Researcher: The target is a pyridoxamine 5'-phosphate oxidase-like protein from Pseudonocardiales, and the site lies mainly along its beta strands.

Target sequence: MTAAADGAAVVELVELDEAECLRLLAGHEIGRVVFTEAALPAAQPVTYLLDEEEIVFRTAGGSKLAVATRNAVVAFQVDRIDPDTRTGWTVLGVGQAYEVVVPERLADLAERIPAPWAHQSTAHTIAIPLQRLSGRRLLVVPSRDG

Starting minibinder, 66 residues: SFRFRFPVERDGREHTVNVDVDPFIFKNNGNYYLVIVFYFYGDGFFDDFDFLFVLVFIFKVDIDDQ

Co-folded model of the target and the binder:
Amino acid sequence: MTAAADGAAVVELVELDEAECLRLLAGHEIGRVVFTEAALPAAQPVTYLLDEEEIVFRTAGGSKLAVATRNAVVAFQVDRIDPDTRTGWTVLGVGQAYEVVVPERLADLAERIPAPWAHQSTAHTIAIPLQRLSGRRLLVVPSRDG
Amino acid sequence: SFRFRFPVERDGREHTVNVDVDPFIFKNNGNYYLVIVFYFYGDGFFDDFDFLFVLVFIFKVDIDDQ
Repeated sequence: MTAAADGAAVVELVELDEAECLRLLAGHEIGRVVFTEAALPAAQPVTYLLDEEEIVFRTAGGSKLAVATRNAVVAFQVDRIDPDTRTGWTVLGVGQAYEVVVPERLADLAERIPAPWAHQSTAHTIAIPLQRLSGRRLLVVPSRDG
Repeated sequence: SFRFRFPVERDGREHTVNVDVDPFIFKNNGNYYLVIVFYFYGDGFFDDFDFLFVLVFIFKVDIDDQ
């Protein structure tokens, strides 16, 4: 017996596969570097590029973010909520961040990352390899009574 | 992973706040890290907006042979 179309809605999280996670990361340009500082979570927003399945961003020399990403395991997160469609998603990558130092790669990245102030001599280009990648999609589904 | 559901009433409507907790071990170059991901999600209290908030902890695990 099916109830009328006015059934209650339920919010669920469903897993995304790796290909969808990569597609979502490639389609956006702002995310958050996530790390633990003194047993507390910390997150710093960055403009990023997905390059060779790595998250690449720039940070100022001596900044908290530069220190937190010096050969350290960090997470990277991008998410969105769309209230018009009542959908949303989150993608989480984990990996050991490192500084990009190869001149040819730096030159290519400089053409693709619009960050004029990040071209100062104290700026660092950081890559986070997506050594573990996972995602969730928020869905609103009808609740069924029978 | 673990899921907790908290019913909350507002203006005669029942809402649910869900918390999924996903702990896992990440191994890198002989080191182990405990990663704990919290997903907070549900329908909103105000203006009927759905929400999704994610909190991540990363702890390096020292393994002592003694």

Modeller: All structures and outcomes here are computed predictions, so real binding may differ.

Researcher: What does V37K do? Binder V37, in strand 3, rests against target L92.

Modeller: The candidate ranks far worse than the starting design, which remains the incumbent. No reliable pose emerges, probably because a charged lysine suits that hydrophobic contact poorly.

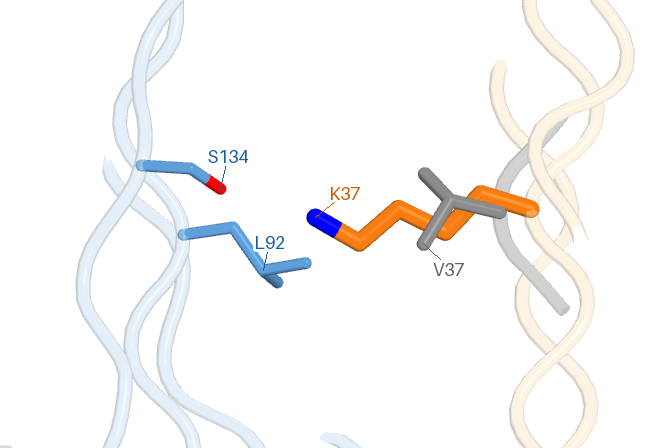
V37K overlaid on the earlier pose near target L92 and S134, with the old side chain gray, the new orange and target residues blue. Each close-up shows one of several predicted models, with close polar atoms joined by dashes; the discussion ignores those that don't recur across predictions.

Researcher: And Y39Q? In the same strand, Y39 lies against target L13, T90 and R136.

Modeller: It ranks far worse. Glutamine hydrogen-bonds to R136 but loses the packing, and binder R3 loses its salt bridge to target E12. One polar contact apparently cannot replace the ring.

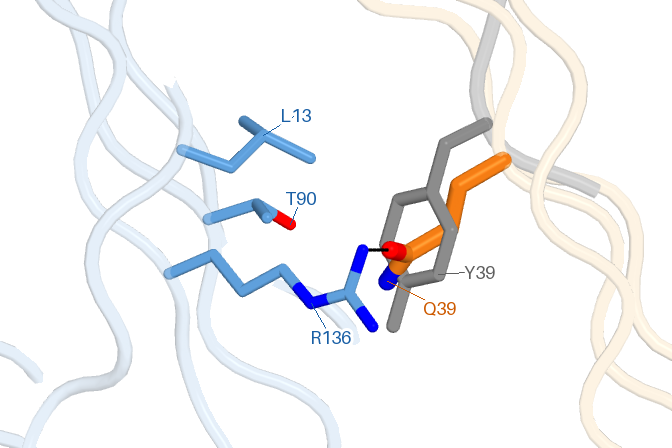
Y39Q beside target L13, T90 and R136.

Researcher: What about V54H, in strand 4, where valine touches target T90?

Modeller: That ranks far worse, with no dependable pose. Histidine may be too bulky or polar there.

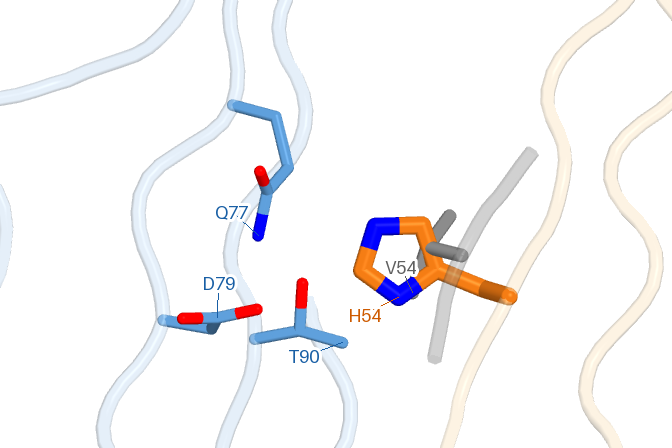
V54H near target Q77, D79 and T90.

Researcher: Take Y41I + F49W + I58H. Binder Y41 covers target V11, E12, L13 and L138, and F49 touches P83. Binder I58 meets V74 and A75, with a backbone hydrogen bond to T36.

Modeller: This candidate ranks far worse and cannot be placed confidently. Disrupted packing is plausible, but no single substitution can be blamed.

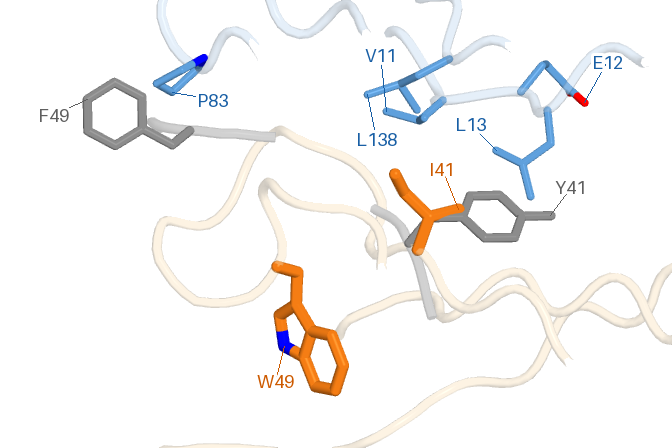
Y41I + F49W with target V11, E12, L13, P83 and L138.

Researcher: How does D50L fare? D50, in binder strand 4, forms a salt bridge with target R86.

Modeller: It ranks better and becomes the incumbent. Leucine nestles among target V11, R86, T87, L138 and V140, while binder F49 leaves P83. Covering this partly hydrophobic patch probably outweighs the salt bridge, since charged groups pay a price for shedding water.

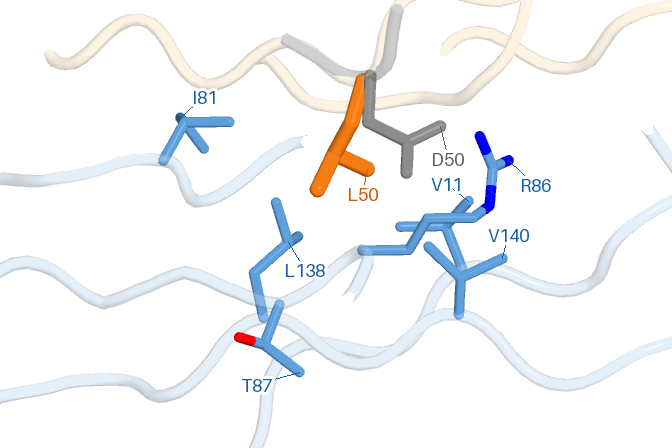
D50L among target V11, I81, R86, T87, L138 and V140.

Researcher: With L50 in place, what about R13K + D20E + N31K? Binder D20 grazes target L13; the others make no lasting contact.

Modeller: The ranking is about the same. E20 packs against L13 and forms a salt bridge with target R136, while neither lysine engages. The incumbent stays.

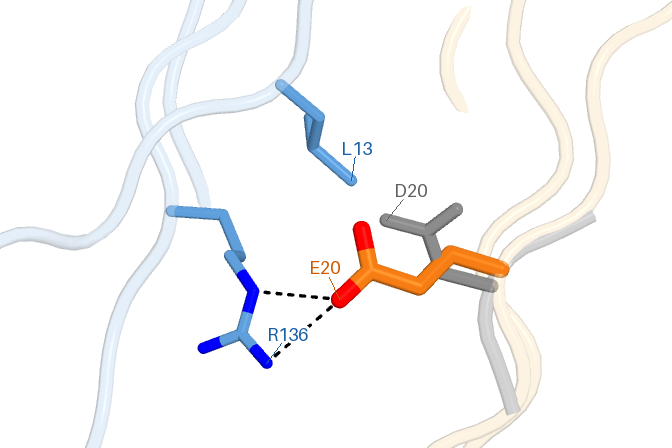
D20E beside target L13 and R136.

Researcher: And G42L, where the strand 3 glycine just brushes target V11?

Modeller: It ranks worse. Leucine still hardly reaches V11. Binder F45 and L52 gain contacts, but L50 loses target V11 and V140, suggesting that the added bulk disturbs neighbouring packing.

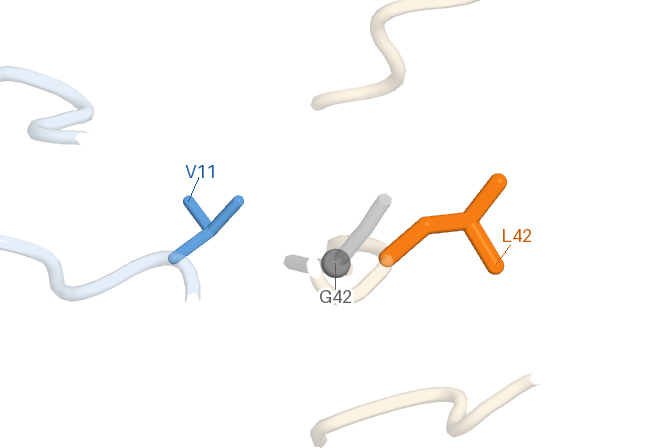
G42L near target V11.

Researcher: What of H15Y, at a strand 2 position with no persistent target contact?

Modeller: It ranks about level with the incumbent, presumably because tyrosine finds no partner either.

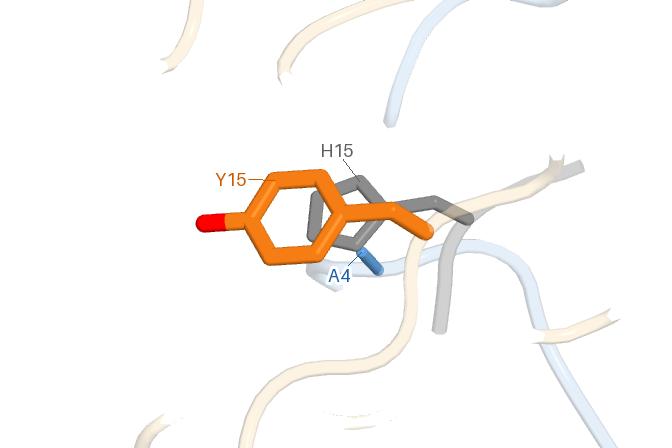
H15Y with target A4.

Researcher: Consider N28Q + Y39I + Y41L. Binder N28 hydrogen-bonds to target Q96 and Q131, and both tyrosines pack around target L13.

Modeller: Together they rank far worse. Q28 keeps both bonds, but I39 loses target T90 and R136, L41 loses E12, and L50 loses V140. The missing rings are a likely cause, though neither substitution is isolated.

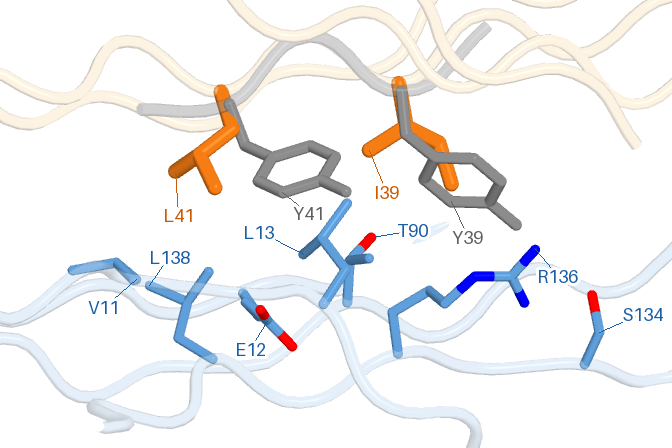
Y39I + Y41L with target V11, E12, L13, T90, R136 and L138.

Researcher: What does D20E do alone, given aspartate's glancing contact with target L13?

Modeller: The rank is essentially unchanged. The longer side chain again reaches L13 and pairs with target R136, so an extra salt bridge need not improve a design.

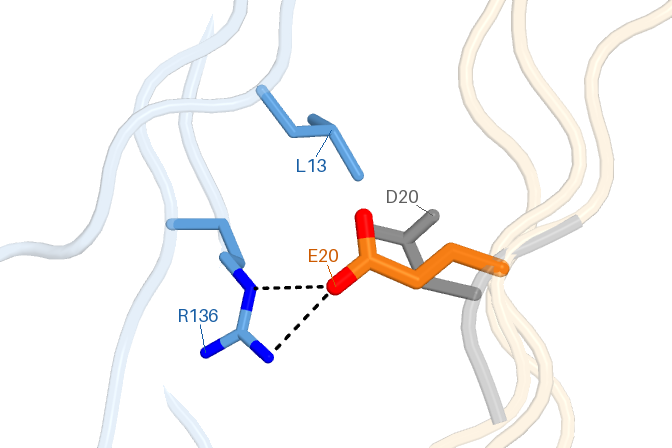
D20E with target L13 and R136.

Researcher: And T16I? This strand 2 threonine has no regular target partner.

Modeller: It ranks much the same. Isoleucine also stays off the target, and binder L55 loses its contact with target P41 at no evident cost.

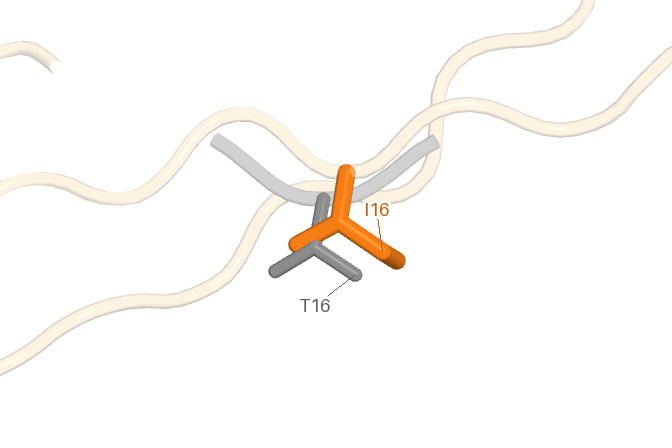
T16I, with no target residue close enough to draw.

Researcher: How about V56I, in strand 4, where valine meets target L92?

Modeller: Neither better nor worse, broadly. Isoleucine keeps L92 and adds target V34, while binder L55 leaves P41. There seems to be room for the extra carbon, but little reward.

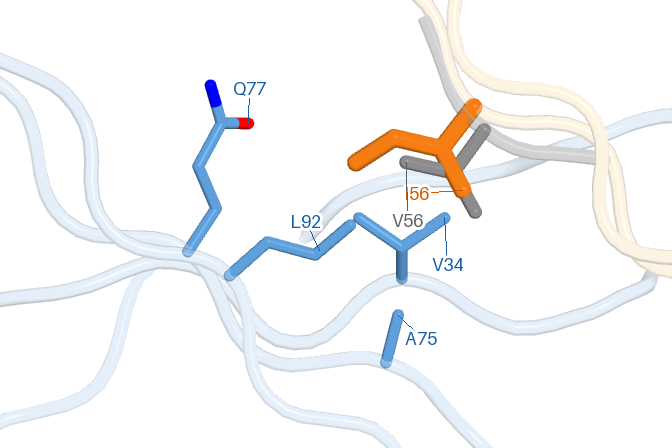
V56I among target V34, A75, Q77 and L92.

Researcher: Take L50W + F51H + V54A. Binder L50 occupies the patch around target V11 and L138, F51 skims L138, and V54 touches T90.

Modeller: The candidate ranks worse. Tryptophan holds no stable contact, histidine makes only marginal ones, and A54 has a backbone hydrogen bond to target Q77 in place of the T90 packing. Lost packing at 50 and 54 may be responsible, but the effects cannot be separated.

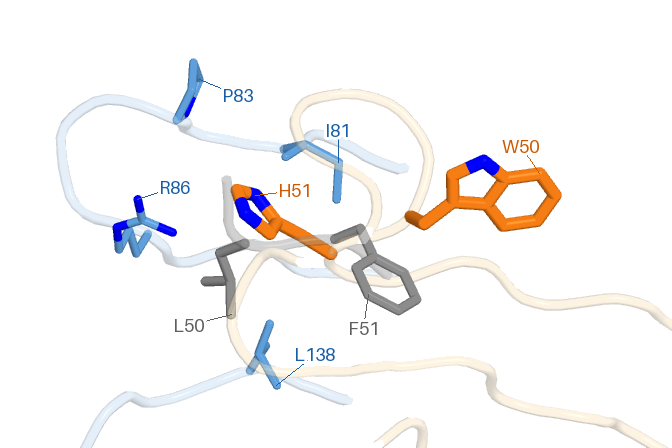
L50W + F51H near target I81, P83, R86 and L138, with the old binder overlaid on the new pose.

Researcher: And D48E + F51M + F57Y? Binder loop residue D48 makes a backbone hydrogen bond to target R86, F51 skims L138, and F57 rests on P41.

Modeller: This set ranks worse. M51 and Y57 keep similar contacts, but E48 loses its bond, and L50 slips off target V11 and V140. As with G42L, disturbance around L50 may be the cost.

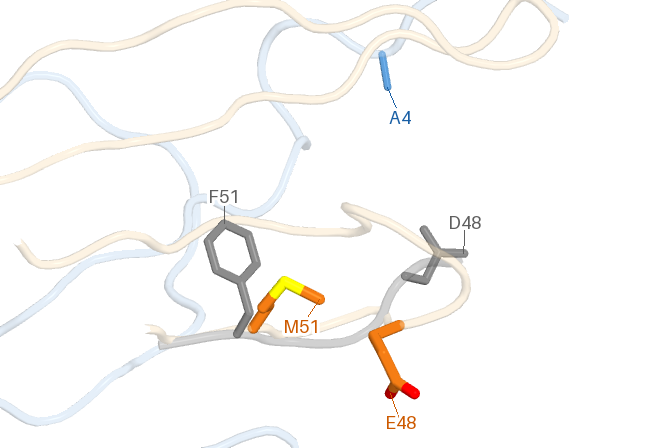
D48E + F51M with target A4.

Researcher: What about N18D + Y41D + L50D? Binder N18 grazes target V11, while Y41 and L50 both press on V11 and L138.

Modeller: It ranks far worse, without a trustworthy pose. Three added carboxylates near a hydrophobic patch are probably hard to accommodate.

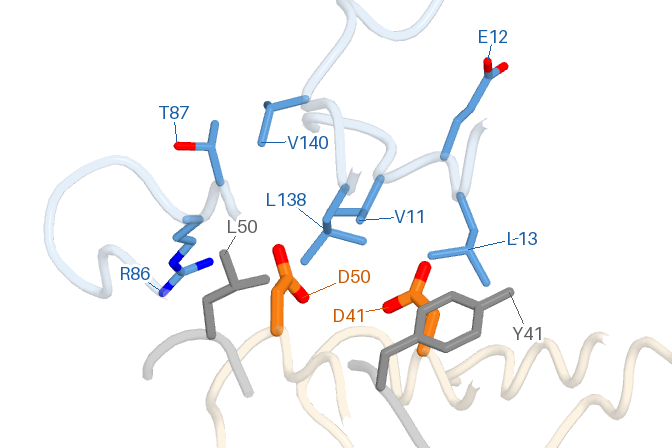
Y41D + L50D with target V11, E12, L13, R86, T87, L138 and V140.

Researcher: And N28S, replacing the asparagine that hydrogen-bonds to target Q96 and Q131?

Modeller: The rank barely moves. Serine keeps the Q96 bond, so the one to Q131 looks dispensable.

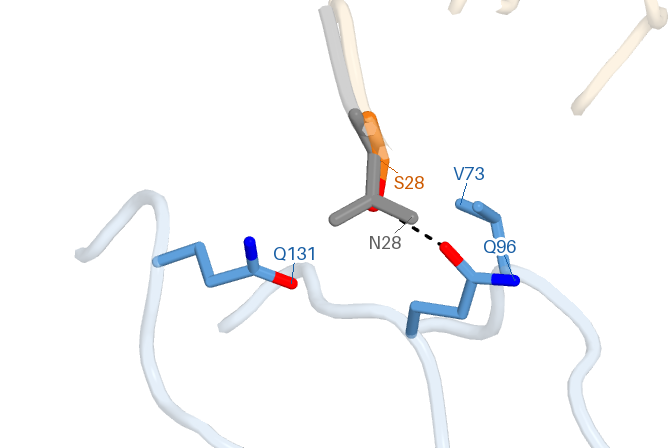
N28S near target V73, Q96 and Q131.

Researcher: Consider H15Y + D20E + F49G. In the incumbent, D20 brushes target L13, and neither H15 nor loop residue F49 holds a contact.

Modeller: This ranks better, and all three carry into the new incumbent. E20 engages target L13 and R136, and binder L52 gains L138; Y15 and G49 stay unengaged. H15Y and D20E are each neutral alone, so glycine may help the loop settle, but the gain could require the combination.

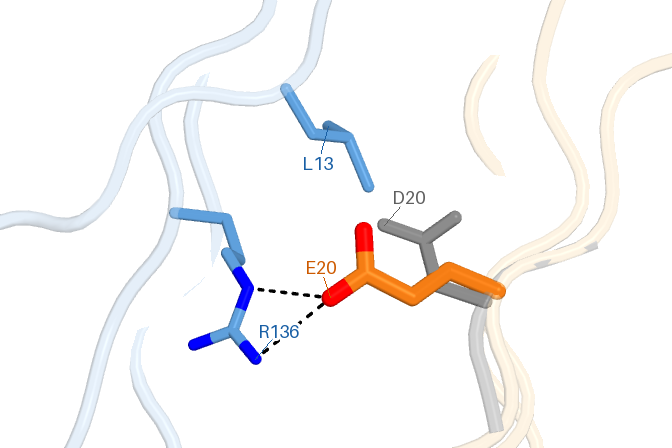
D20E alongside target L13 and R136.

Researcher: What about L55I + F57L + I58L? The first two touch target P41, and I58 meets T36, V74 and A75.

Modeller: It ranks about level. I55 loses P41, L57 retains it, and L58 keeps the backbone bond to T36 while packing against target V73 and V74. Gains and losses elsewhere may offset each other.

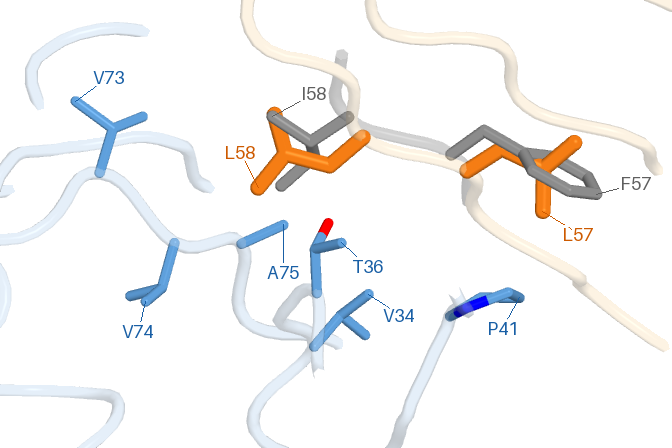
F57L + I58L with target V34, T36, P41, V73, V74 and A75.

Researcher: And F2K, where the strand 1 phenylalanine has no sustained target contact?

Modeller: The ranking is similar, so the incumbent stays. Lysine makes no lasting contact either. Binder R3 gains a hydrogen bond to the backbone of target L13, without apparent benefit.

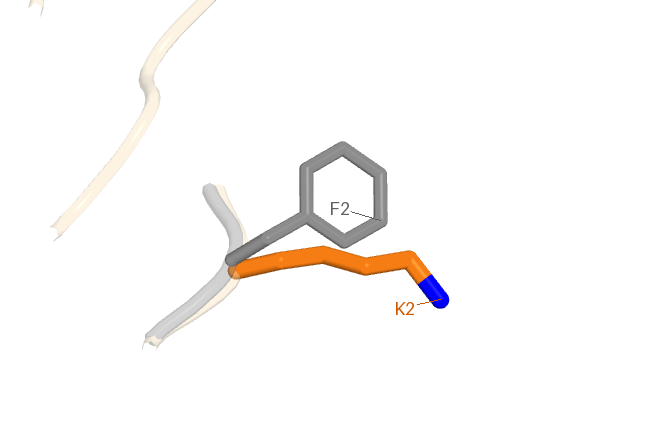
F2K, with no target residue near enough to show.

Researcher: Which design is best overall?

Modeller: The one carrying H15Y + D20E + F49G + D50L. It ranks better than the start, and its interface is predicted with confidence.

Final sequence: SFRFRFPVERDGREYTVNVEVDPFIFKNNGNYYLVIVFYFYGDGFFDDGLFLFVLVFIFKVDIDDQ

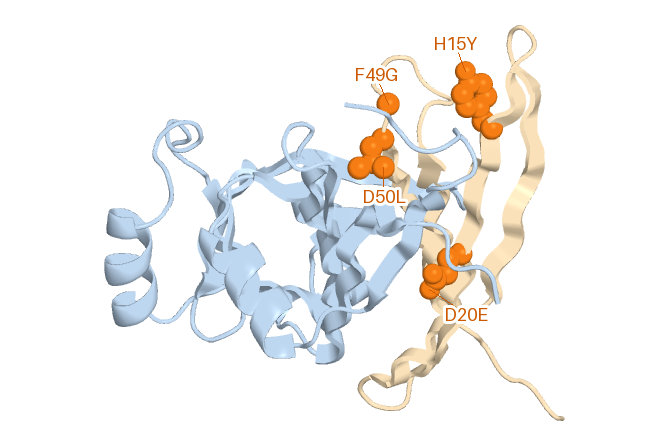
The final complex, with the target pale blue, the binder pale orange and side chains that differ from the start as orange spheres.

Researcher: What does this target want from a binder?

Modeller: The predictions favor hydrophobic packing from binder strands 3 and 4. That means compact nonpolar side chains at 37 and 54, against target L92 and T90, and tyrosines at 39 and 41 around target L13, though the evidence for 41 comes only from combined substitutions. Leucine at 50, covering target V11, L138 and V140, is the only substitution that improves the ranking alone.

Binder positions 55 to 58 tolerate some similar hydrophobic residues, and 28 accepts asparagine or serine for bonding to target Q96. Glutamate at 20 pairs with target R136, but accompanies a gain only with Y15 and G49. The predictions argue against charge at 37, histidine at 54, loss of the ring at 39, bulk at 42, and clustered acids facing target V11 and L138.